A single tyrosine, the only one in the whole chain, stood on a helix beside a stretch of largely hydrophobic strands. That was our site, on a DUF370 domain-containing protein from a Candidatus Fermentithermobacillaceae bacterium, and the binder was a nanobody. Everything I say about binding here rests on computed assessments of predicted structures, with neither the structures nor the outcomes measured.

The target sequence was: MAPWIPLDSGHVIHEGDIVAVIDWTQGKASRANRELVSYARAHGFLIEEGNDPKSLVLTRDKVFLLRASTRSIRKKMDRT

The starting nanobody was: EVQLVESGGGLVQAGGSLRLSCVASGITDGGDWLAWYRQPPGNERDWVATIVGSLTFYADSVKGRFTVSRDNAKNTLYLQMNSLEPEDTATYYCWDKLHKIWGQGTLVTVSS

Predicted complex (target, then binder):
């Protein structure tokens, strides 16, 4: 069983490394969430999939802004 | 050179509480992305809690019992552990993501 989630961008996320899965559509209104993304971008910890991302996935060492919805990501976690 | 030093571990009865501290020394900023991990005897180091900016996140196993916080003026990260269970027995480590450094660890033993 491969506990990795492949992304459209070619990156993979190990499920065991996931700290949080956050809806970015609503979450970008949150100052705390925007500050997290800004921090990650400034320090090279941010992985962005194109424009108009729908979810933020925080792992132990990176922040991902993904086009997939939080529902889609959680479904992939459940299939492993 | 930056170092992280954990303290506050010890022997405690099940149901008890402890507060762990992690002090950054050798000084720079303590960073905005800090975490607690723990390593049970004979097992791998497991993630416990993360604080990044003003956001906090917890492993399911500790949610509602543990609280991570920090005091930026003192460059100190805290872990308040309540309702401790024997399964919480481990060496607890703090981690600074930006500087890629671990502390030395502090042992917590929870007896039944």
């Amino acid at each position: 069983m491969a506990p990795w989630i492949p992304l459209d961008s070619g990156h993979v996320i190990h499920e065991g490394d996931i700290v949080a899965v956050i809806d970015w559509t609503q979450g970008k209104a949150s100052r705390a969430n925007r500050e997290l993304v800004s921090y990650a971008r400034a320090h090279g910890f941010l992985i962005e999939e194109g424009n108009d991302p729908k979810s933020l996935v925080l792992t132990r060492d990176k922040v991902f802004l993904l086009r997939a919805s939080t529902r889609s990501i959680r479904k992939k976690m459940d299939r492993t | 050179e930056v170092q992280l030093v954990e303290s506050g571990g010890g022997l405690v009865q099940a149901g008890g509480s402890l507060r762990l501290s992690c002090v950054a020394s050798g000084i720079t900023d303590g960073g905005d992305w800090l975490a607690w991990y723990r390593q049970p005897p004979g097992n791998e180091r497991d993630w416990v809690a993360t604080i990044v900016g003003s956001l906090t996140f917890y492993a399911d196993s500790v949610k509602g019992r543990f609280t991570v916080s920090r005091d930026n003026a003192k460059n100190t990260l805290y872990l308040q552990m309540n309702s401790l269970e024997p399964e919480d027995t481990a060496t607890y480590y703090c981690w600074d993501k930006l500087h890629k450094i671990w502390g030395q660890g502090t042992l917590v033993t929870v007896s039944s």

Residues were numbered sequentially along each chain, with no antibody scheme. At the start, the nanobody's CDR1 and CDR3 lay around target Y39, F45 and D61, its CDR2 reached both helix and strands, and framework residues Y37 and W47 met target R60. A script chose the replacements, and each variant was built on and compared with the best design so far, which I'll call the parent.

## Variant 1: F57L

We began with F57L in CDR2, where the phenylalanine lay against target V19, A20, I22 and L58. The variant was predicted to bind far more weakly, and the starting design remained the parent. No reliable complex emerged, so there were no new contacts to inspect. Leucine is hydrophobic too, but it may have been a poor substitute for a broad, flat ring on these strands.

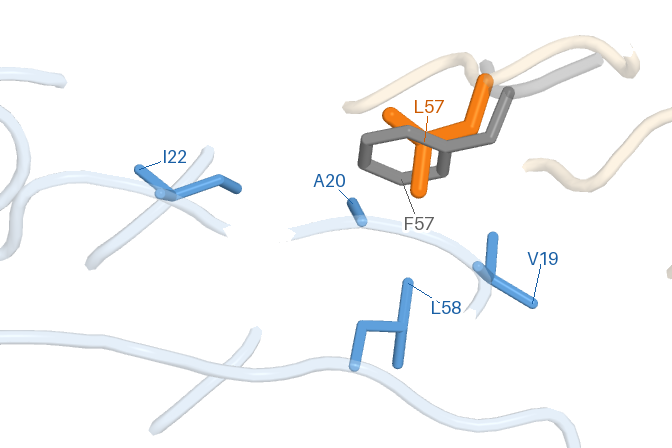
F57L beside target V19, A20, I22 and L58, with the old side chain in gray, the new one in orange and target residues in blue. Here and below, any dashes link polar atoms that lie close in one sampled model; the text goes by what most predictions agree on, which may be fewer bonds.

## Variant 2: K97R

In CDR3, K97R replaced a lysine that touched target F45 and D61 and hydrogen-bonded to the D61 backbone. Predicted affinity increased, and this became the parent. Arginine kept those interactions, while also bringing its positive charge near target K62. The contacts alone did not explain the gain, though the flat guanidinium group may have fitted this spot better.

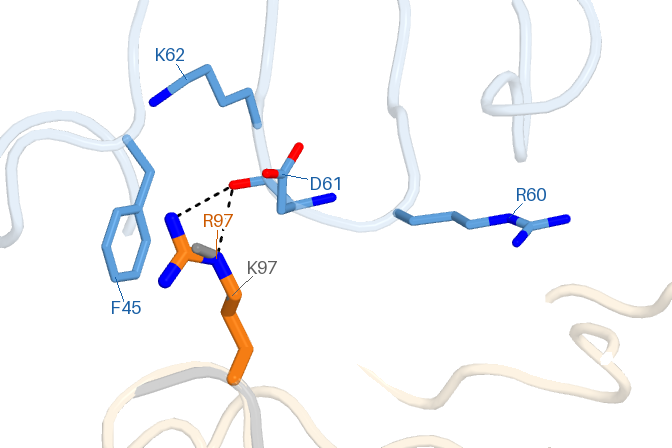
K97R with target F45, R60, D61 and K62.

## Variant 3: W33Y/F57W

Next came an exchange of aromatics, W33Y/F57W. In CDR1, W33 spanned target Y39, F45, L58 and the stretch from R60 to V63, while F57 covered the strand patch. The pair was predicted to weaken binding greatly and was dropped.

Y33 retained only F45 and L58, adding a hydrogen bond to the target's T59 backbone. W57 traded I22 for L36, and nanobody L98 lost target F45. The shrunken footprint at 33 looked costly, but this variant alone could not divide the blame.

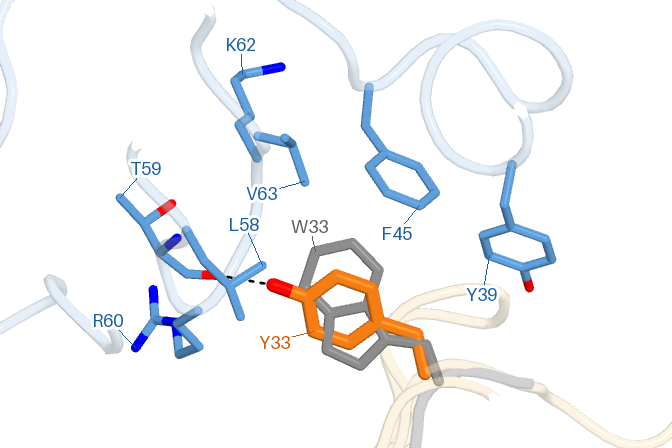
W33Y with target Y39, F45, L58, T59, R60, K62 and V63.

## Variant 4: W33Y

Here W33Y came by itself, again replacing the tryptophan that reached from target Y39 to V63. Predicted affinity fell steeply, so the parent stayed. Y33 made the same reduced contacts as before, and L98 again left target F45, although nanobody W102 picked up R60. This replacement was therefore damaging on its own. Apparently a hydrogen bond could not repay the loss of an indole large enough to bridge helix, loops and strands.

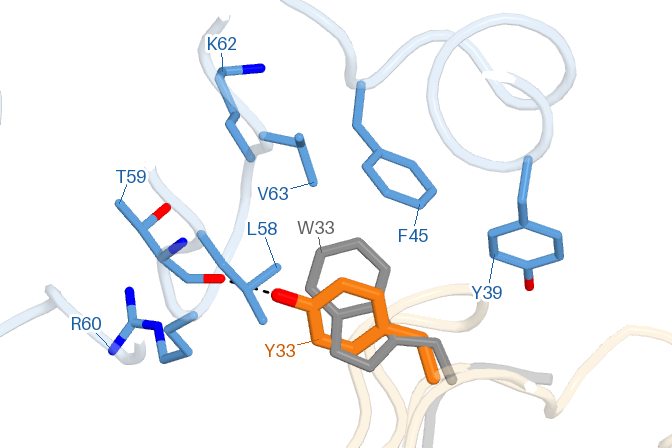
W33Y as a single replacement, with target Y39, F45, L58, T59, R60, K62 and V63.

## Variant 5: D32V/W33K/F57V

With D32V/W33K/F57V, we changed the CDR1 aspartate resting on target Y39, the bridging tryptophan and the phenylalanine on the strands. This variant was expected to bind much more weakly and was set aside. It had no dependable docked arrangement. Removing both rings probably stripped away too much packing, and the effect of V32 could not be separated out.

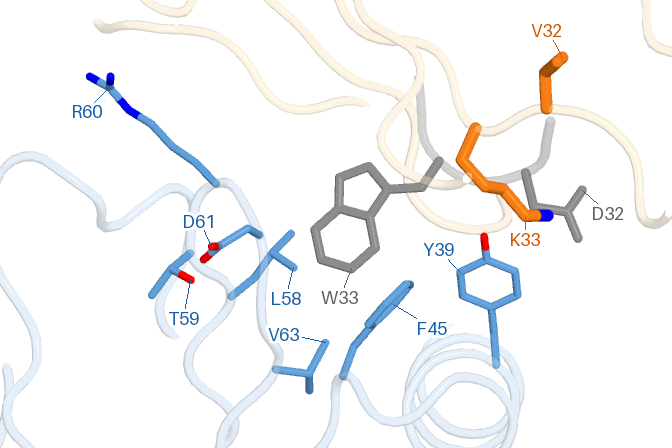
W33K and D32V laid onto the parent's pose, with target Y39, F45, L58, T59, R60, D61 and V63.

## Variant 6: L55Y/F57Y

L55Y/F57Y put two tyrosines into CDR2, where L55 had touched A32 and L36 on the target helix and F57 the strands. The computed result was much weaker binding, and neither was kept.

Y55 held A32 and hydrogen-bonded to target E35, but left L36. Y57 retained only L58, while W33 gained a hydrogen bond to the target's R60 backbone. I'd infer that the new polar contacts were worth less than the lost hydrophobic ones.

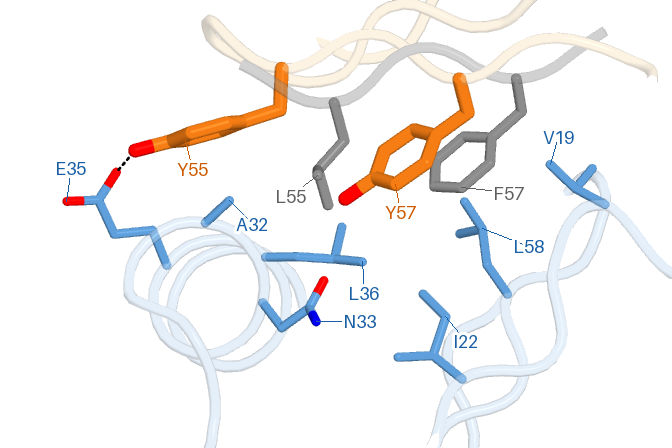
F57Y and L55Y with target V19, I22, A32, N33, E35, L36 and L58.

## Variant 7: D32N/L55F/L98F

D32N/L55F/L98F involved all three loops. D32 had met target Y39, L55 had met A32 and L36, and L98 in CDR3 had met H43 and F45. Together they were predicted to weaken binding severely, leaving the parent in place. The complex could not be modelled with confidence. Bulkier rings might have crowded the interface, but no single replacement could be blamed.

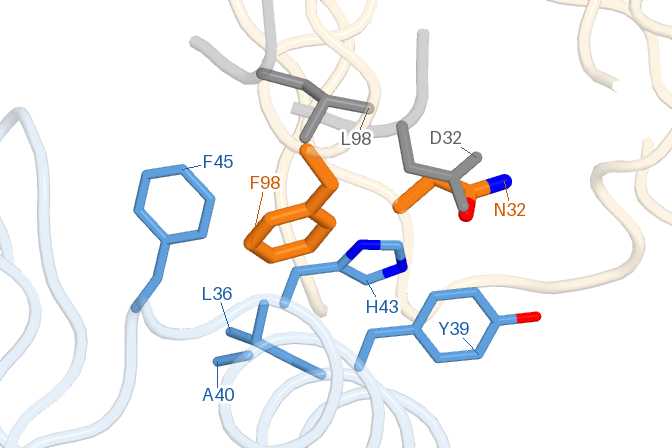
L98F and D32N with target L36, Y39, A40, H43 and F45.

## Variant 8: S54A/L55F/R97Y

In S54A/L55F/R97Y, the serine had only grazed target A32, the leucine lay on the helix, and the arginine engaged F45 and D61. Predicted affinity dropped sharply, and the variant was discarded. Again no trustworthy pose appeared. F55 was shared with the previous variant, which made it a suspect, but losing the arginine was also a plausible cause.

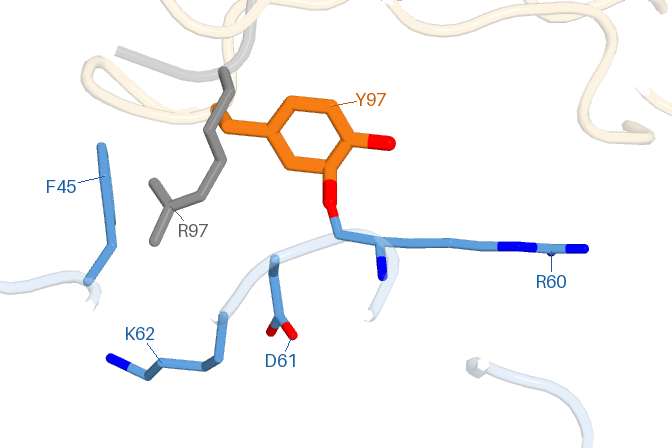
R97Y with target F45, R60, D61 and K62.

## Variant 9: W33E/L55A/R97N

W33E/L55A/R97N altered the tryptophan bridging the site, the leucine on target A32 and L36, and the arginine bonded to the D61 backbone. The variant was predicted to bind far more weakly and went no further. Its placement on the target was unresolved. All three side chains became smaller, and a charge replaced the largest hydrophobic one, so lost packing seemed a likely reason.

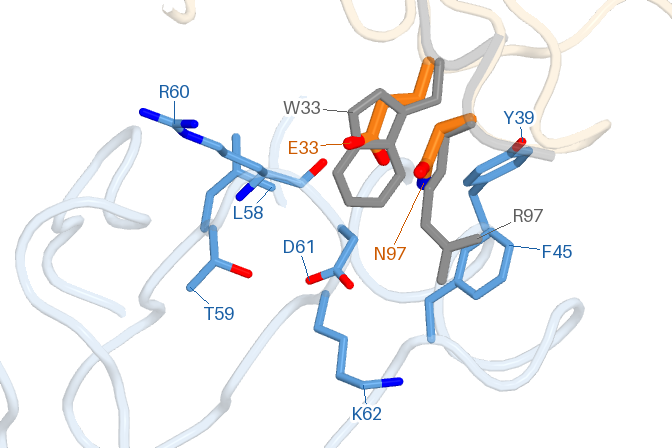
W33E and R97N superimposed on the parent's pose, with target Y39, F45, L58, T59, R60, D61 and K62.

## Variant 10: D32R/S54A/R97E

D32R/S54A/R97E reversed two charges, one beside target Y39 and one beside F45 and D61, and trimmed the serine that brushed A32. A large decrease in predicted affinity followed, so nothing was carried forward. The modelling found no convincing complex. E97 might have been repelled by target D61, though that was only a chemical guess.

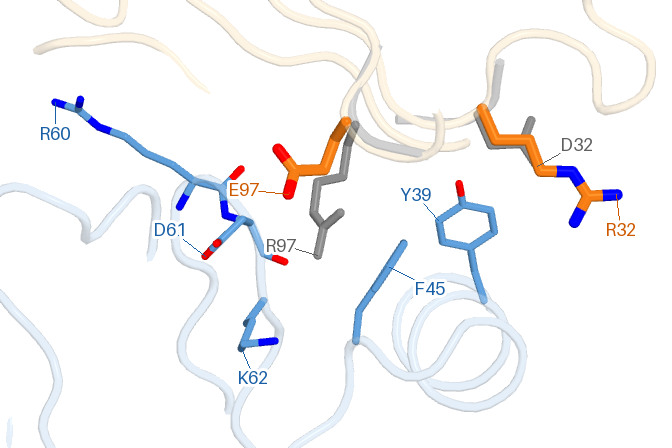
R97E and D32R placed on the parent's pose, with target Y39, F45, R60, D61 and K62.

## Variant 11: D32P/R97S

D32P/R97S again replaced the aspartate on target Y39 and the arginine on F45 and D61. These replacements were predicted to weaken binding substantially, and the parent held.

P32 made no lasting contact. S97 still touched D61, but lost F45 and hydrogen-bonded to the backbone of R60 instead. Nanobody K100 formed a salt bridge with target D61, close to the like-charged K62. That apparently did not compensate for a shorter side chain at 97, a stiffer CDR1, or both.

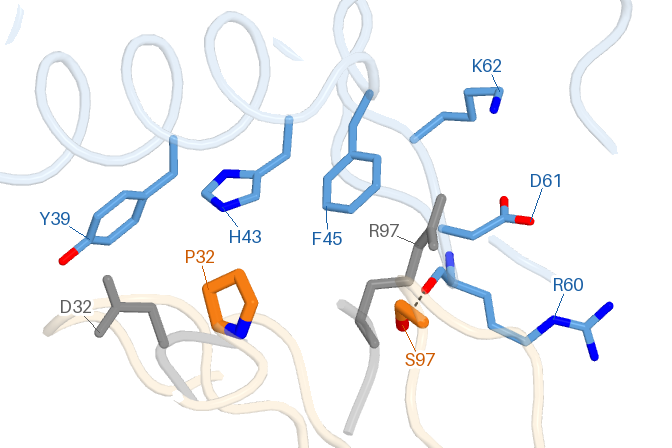
R97S and D32P with target Y39, H43, F45, R60, D61 and K62.

## Variant 12: D32G/G53V

D32G/G53V removed the side chain touching target Y39 and added one in CDR2, where G53 had no stable contact. This variant was predicted to bind more tightly and became the parent. G32 only brushed Y39, while V53 settled against target E35 and Y39. New packing on the helix was an appealing explanation, but losing the aspartate or loosening CDR1 could also have helped.

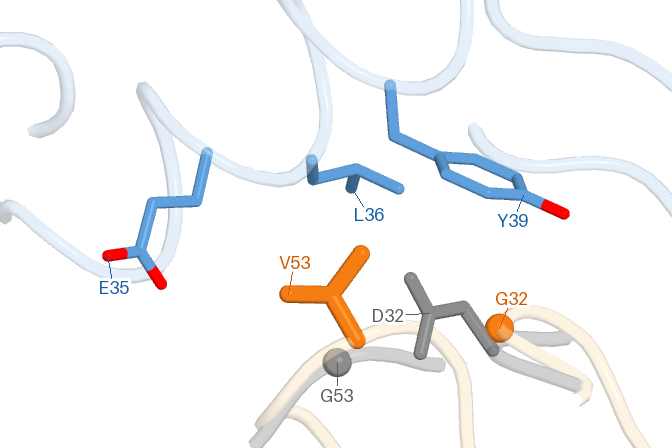
G53V and D32G with target E35, L36 and Y39.

## Variant 13: D29E/F57N

D29E/F57N changed a CDR1 aspartate that skimmed target H43, along with the phenylalanine on V19, A20, I22 and L58. Predicted affinity decreased, and both replacements were left behind.

E29 had no persistent contact, and N57 exchanged the ring's packing for a hydrogen bond to the V19 backbone. Nanobody V52 gained target L58, but L55 came away from A32 and L36. The ring may thus have helped seat its whole loop. The loss was milder than with F57L, but the parent differed too, so the two were not directly comparable.

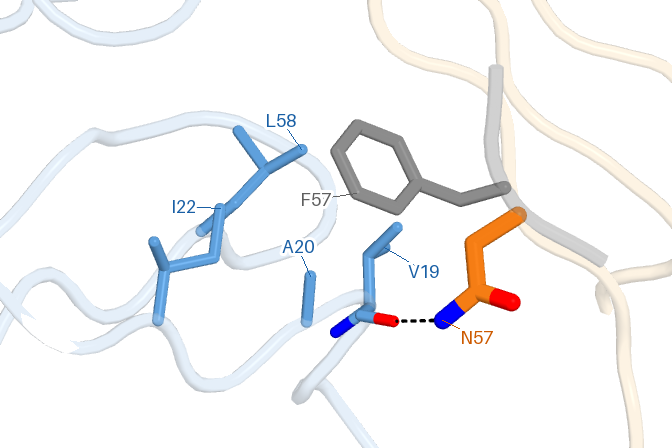
F57N with target V19, A20, I22 and L58.

## Variant 14: D29V/V52I/L98P

For D29V/V52I/L98P, the old contacts were a light one from D29 to target H43, V52 in CDR2 on L36, and L98 on H43 and F45. The combination was predicted to strengthen binding, and all three passed into the new parent.

I52 reached Y39 and L58 as well as L36, and the backbone of W33 gained a hydrogen bond to target Y39. P98 kept F45, while V29 had no regular partner. Isoleucine's extra carbon plausibly filled space between helix and strand, although its contribution was not isolated.

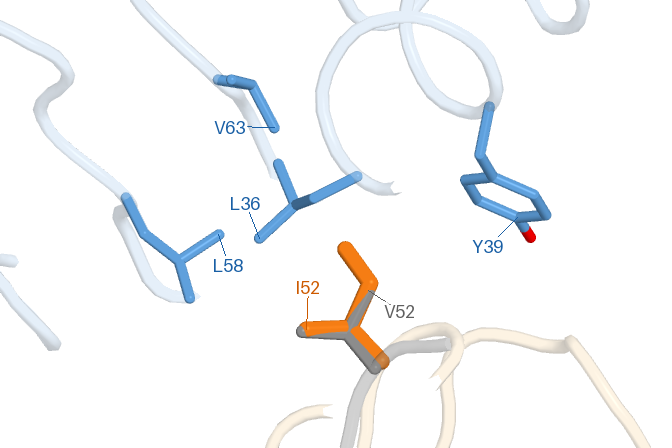
V52I with target L36, Y39, L58 and V63.

## Variant 15: I52M/W95D

I52M/W95D replaced the isoleucine on target L36, Y39 and L58, and a CDR3 tryptophan lying against R60. Much weaker binding was predicted, and the parent was retained.

M52 swapped L58 for V63, and D95 made no steady contact, despite being opposite in charge to R60. W33 lost its hydrogen bond to Y39, while R97 left F45 and moved its hydrogen bond from the backbone of D61 to that of R60. Either replacement could have caused this wider shift.

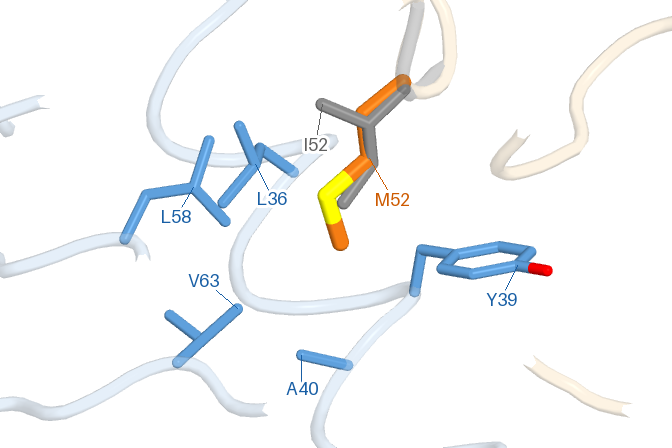
I52M with target L36, Y39, A40, L58 and V63.

## Variant 16: G32N

G32N restored a side chain where glycine made only glancing contact with target Y39. Predicted affinity was essentially unchanged, so the parent stayed. N32 hydrogen-bonded to Y39, but perhaps gained no more than it paid in giving up water and flexibility.

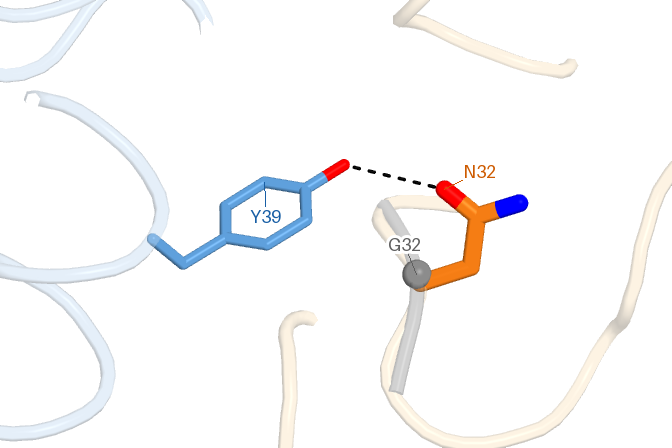
G32N with target Y39.

## What the target asked of a binder

The best design overall was variant 14, carrying D29V/D32G/V52I/G53V/K97R/L98P. It had a confidently modelled interface and was predicted to bind far more tightly than the start.

Its sequence was: EVQLVESGGGLVQAGGSLRLSCVASGITVGGGWLAWYRQPPGNERDWVATIIVSLTFYADSVKGRFTVSRDNAKNTLYLQMNSLEPEDTATYYCWDRPHKIWGQGTLVTVSS

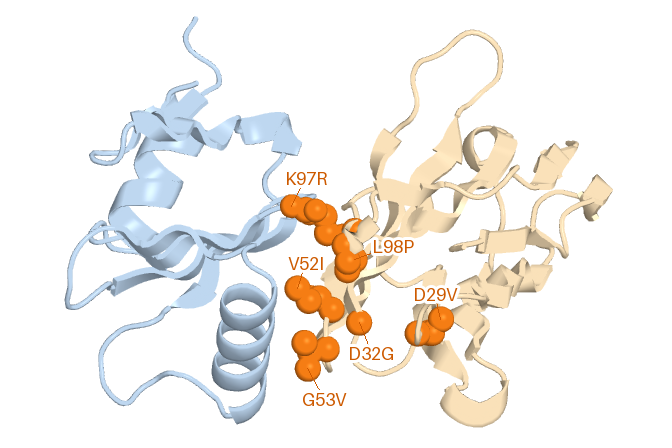
The whole final complex, with the target in pale blue, the nanobody in pale orange and side chains that differ from the start as orange spheres.

The predictions favored two aromatic anchors on the nanobody: tryptophan at 33, bridging target Y39, F45, L58 and their neighbors, and phenylalanine at 57, covering V19, A20, I22 and L58. Along the target helix they favored aliphatic side chains, namely I52, V53 and L55, though these were only ever changed in company.

At 97 they preferred arginine, reaching target F45 and the D61 backbone, with P98 alongside on F45. Nanobody Y37, W47 and W95 surrounded target R60, although the first two were never varied. Position 32 accepted glycine or asparagine about equally.

Finally, the predictions argued against replacing either anchor, even with a similar residue, and against combinations that put a ring at 55, shortened 97 or removed W95. Above all, they disfavored giving up broad hydrophobic packing in exchange for a hydrogen bond or a charge.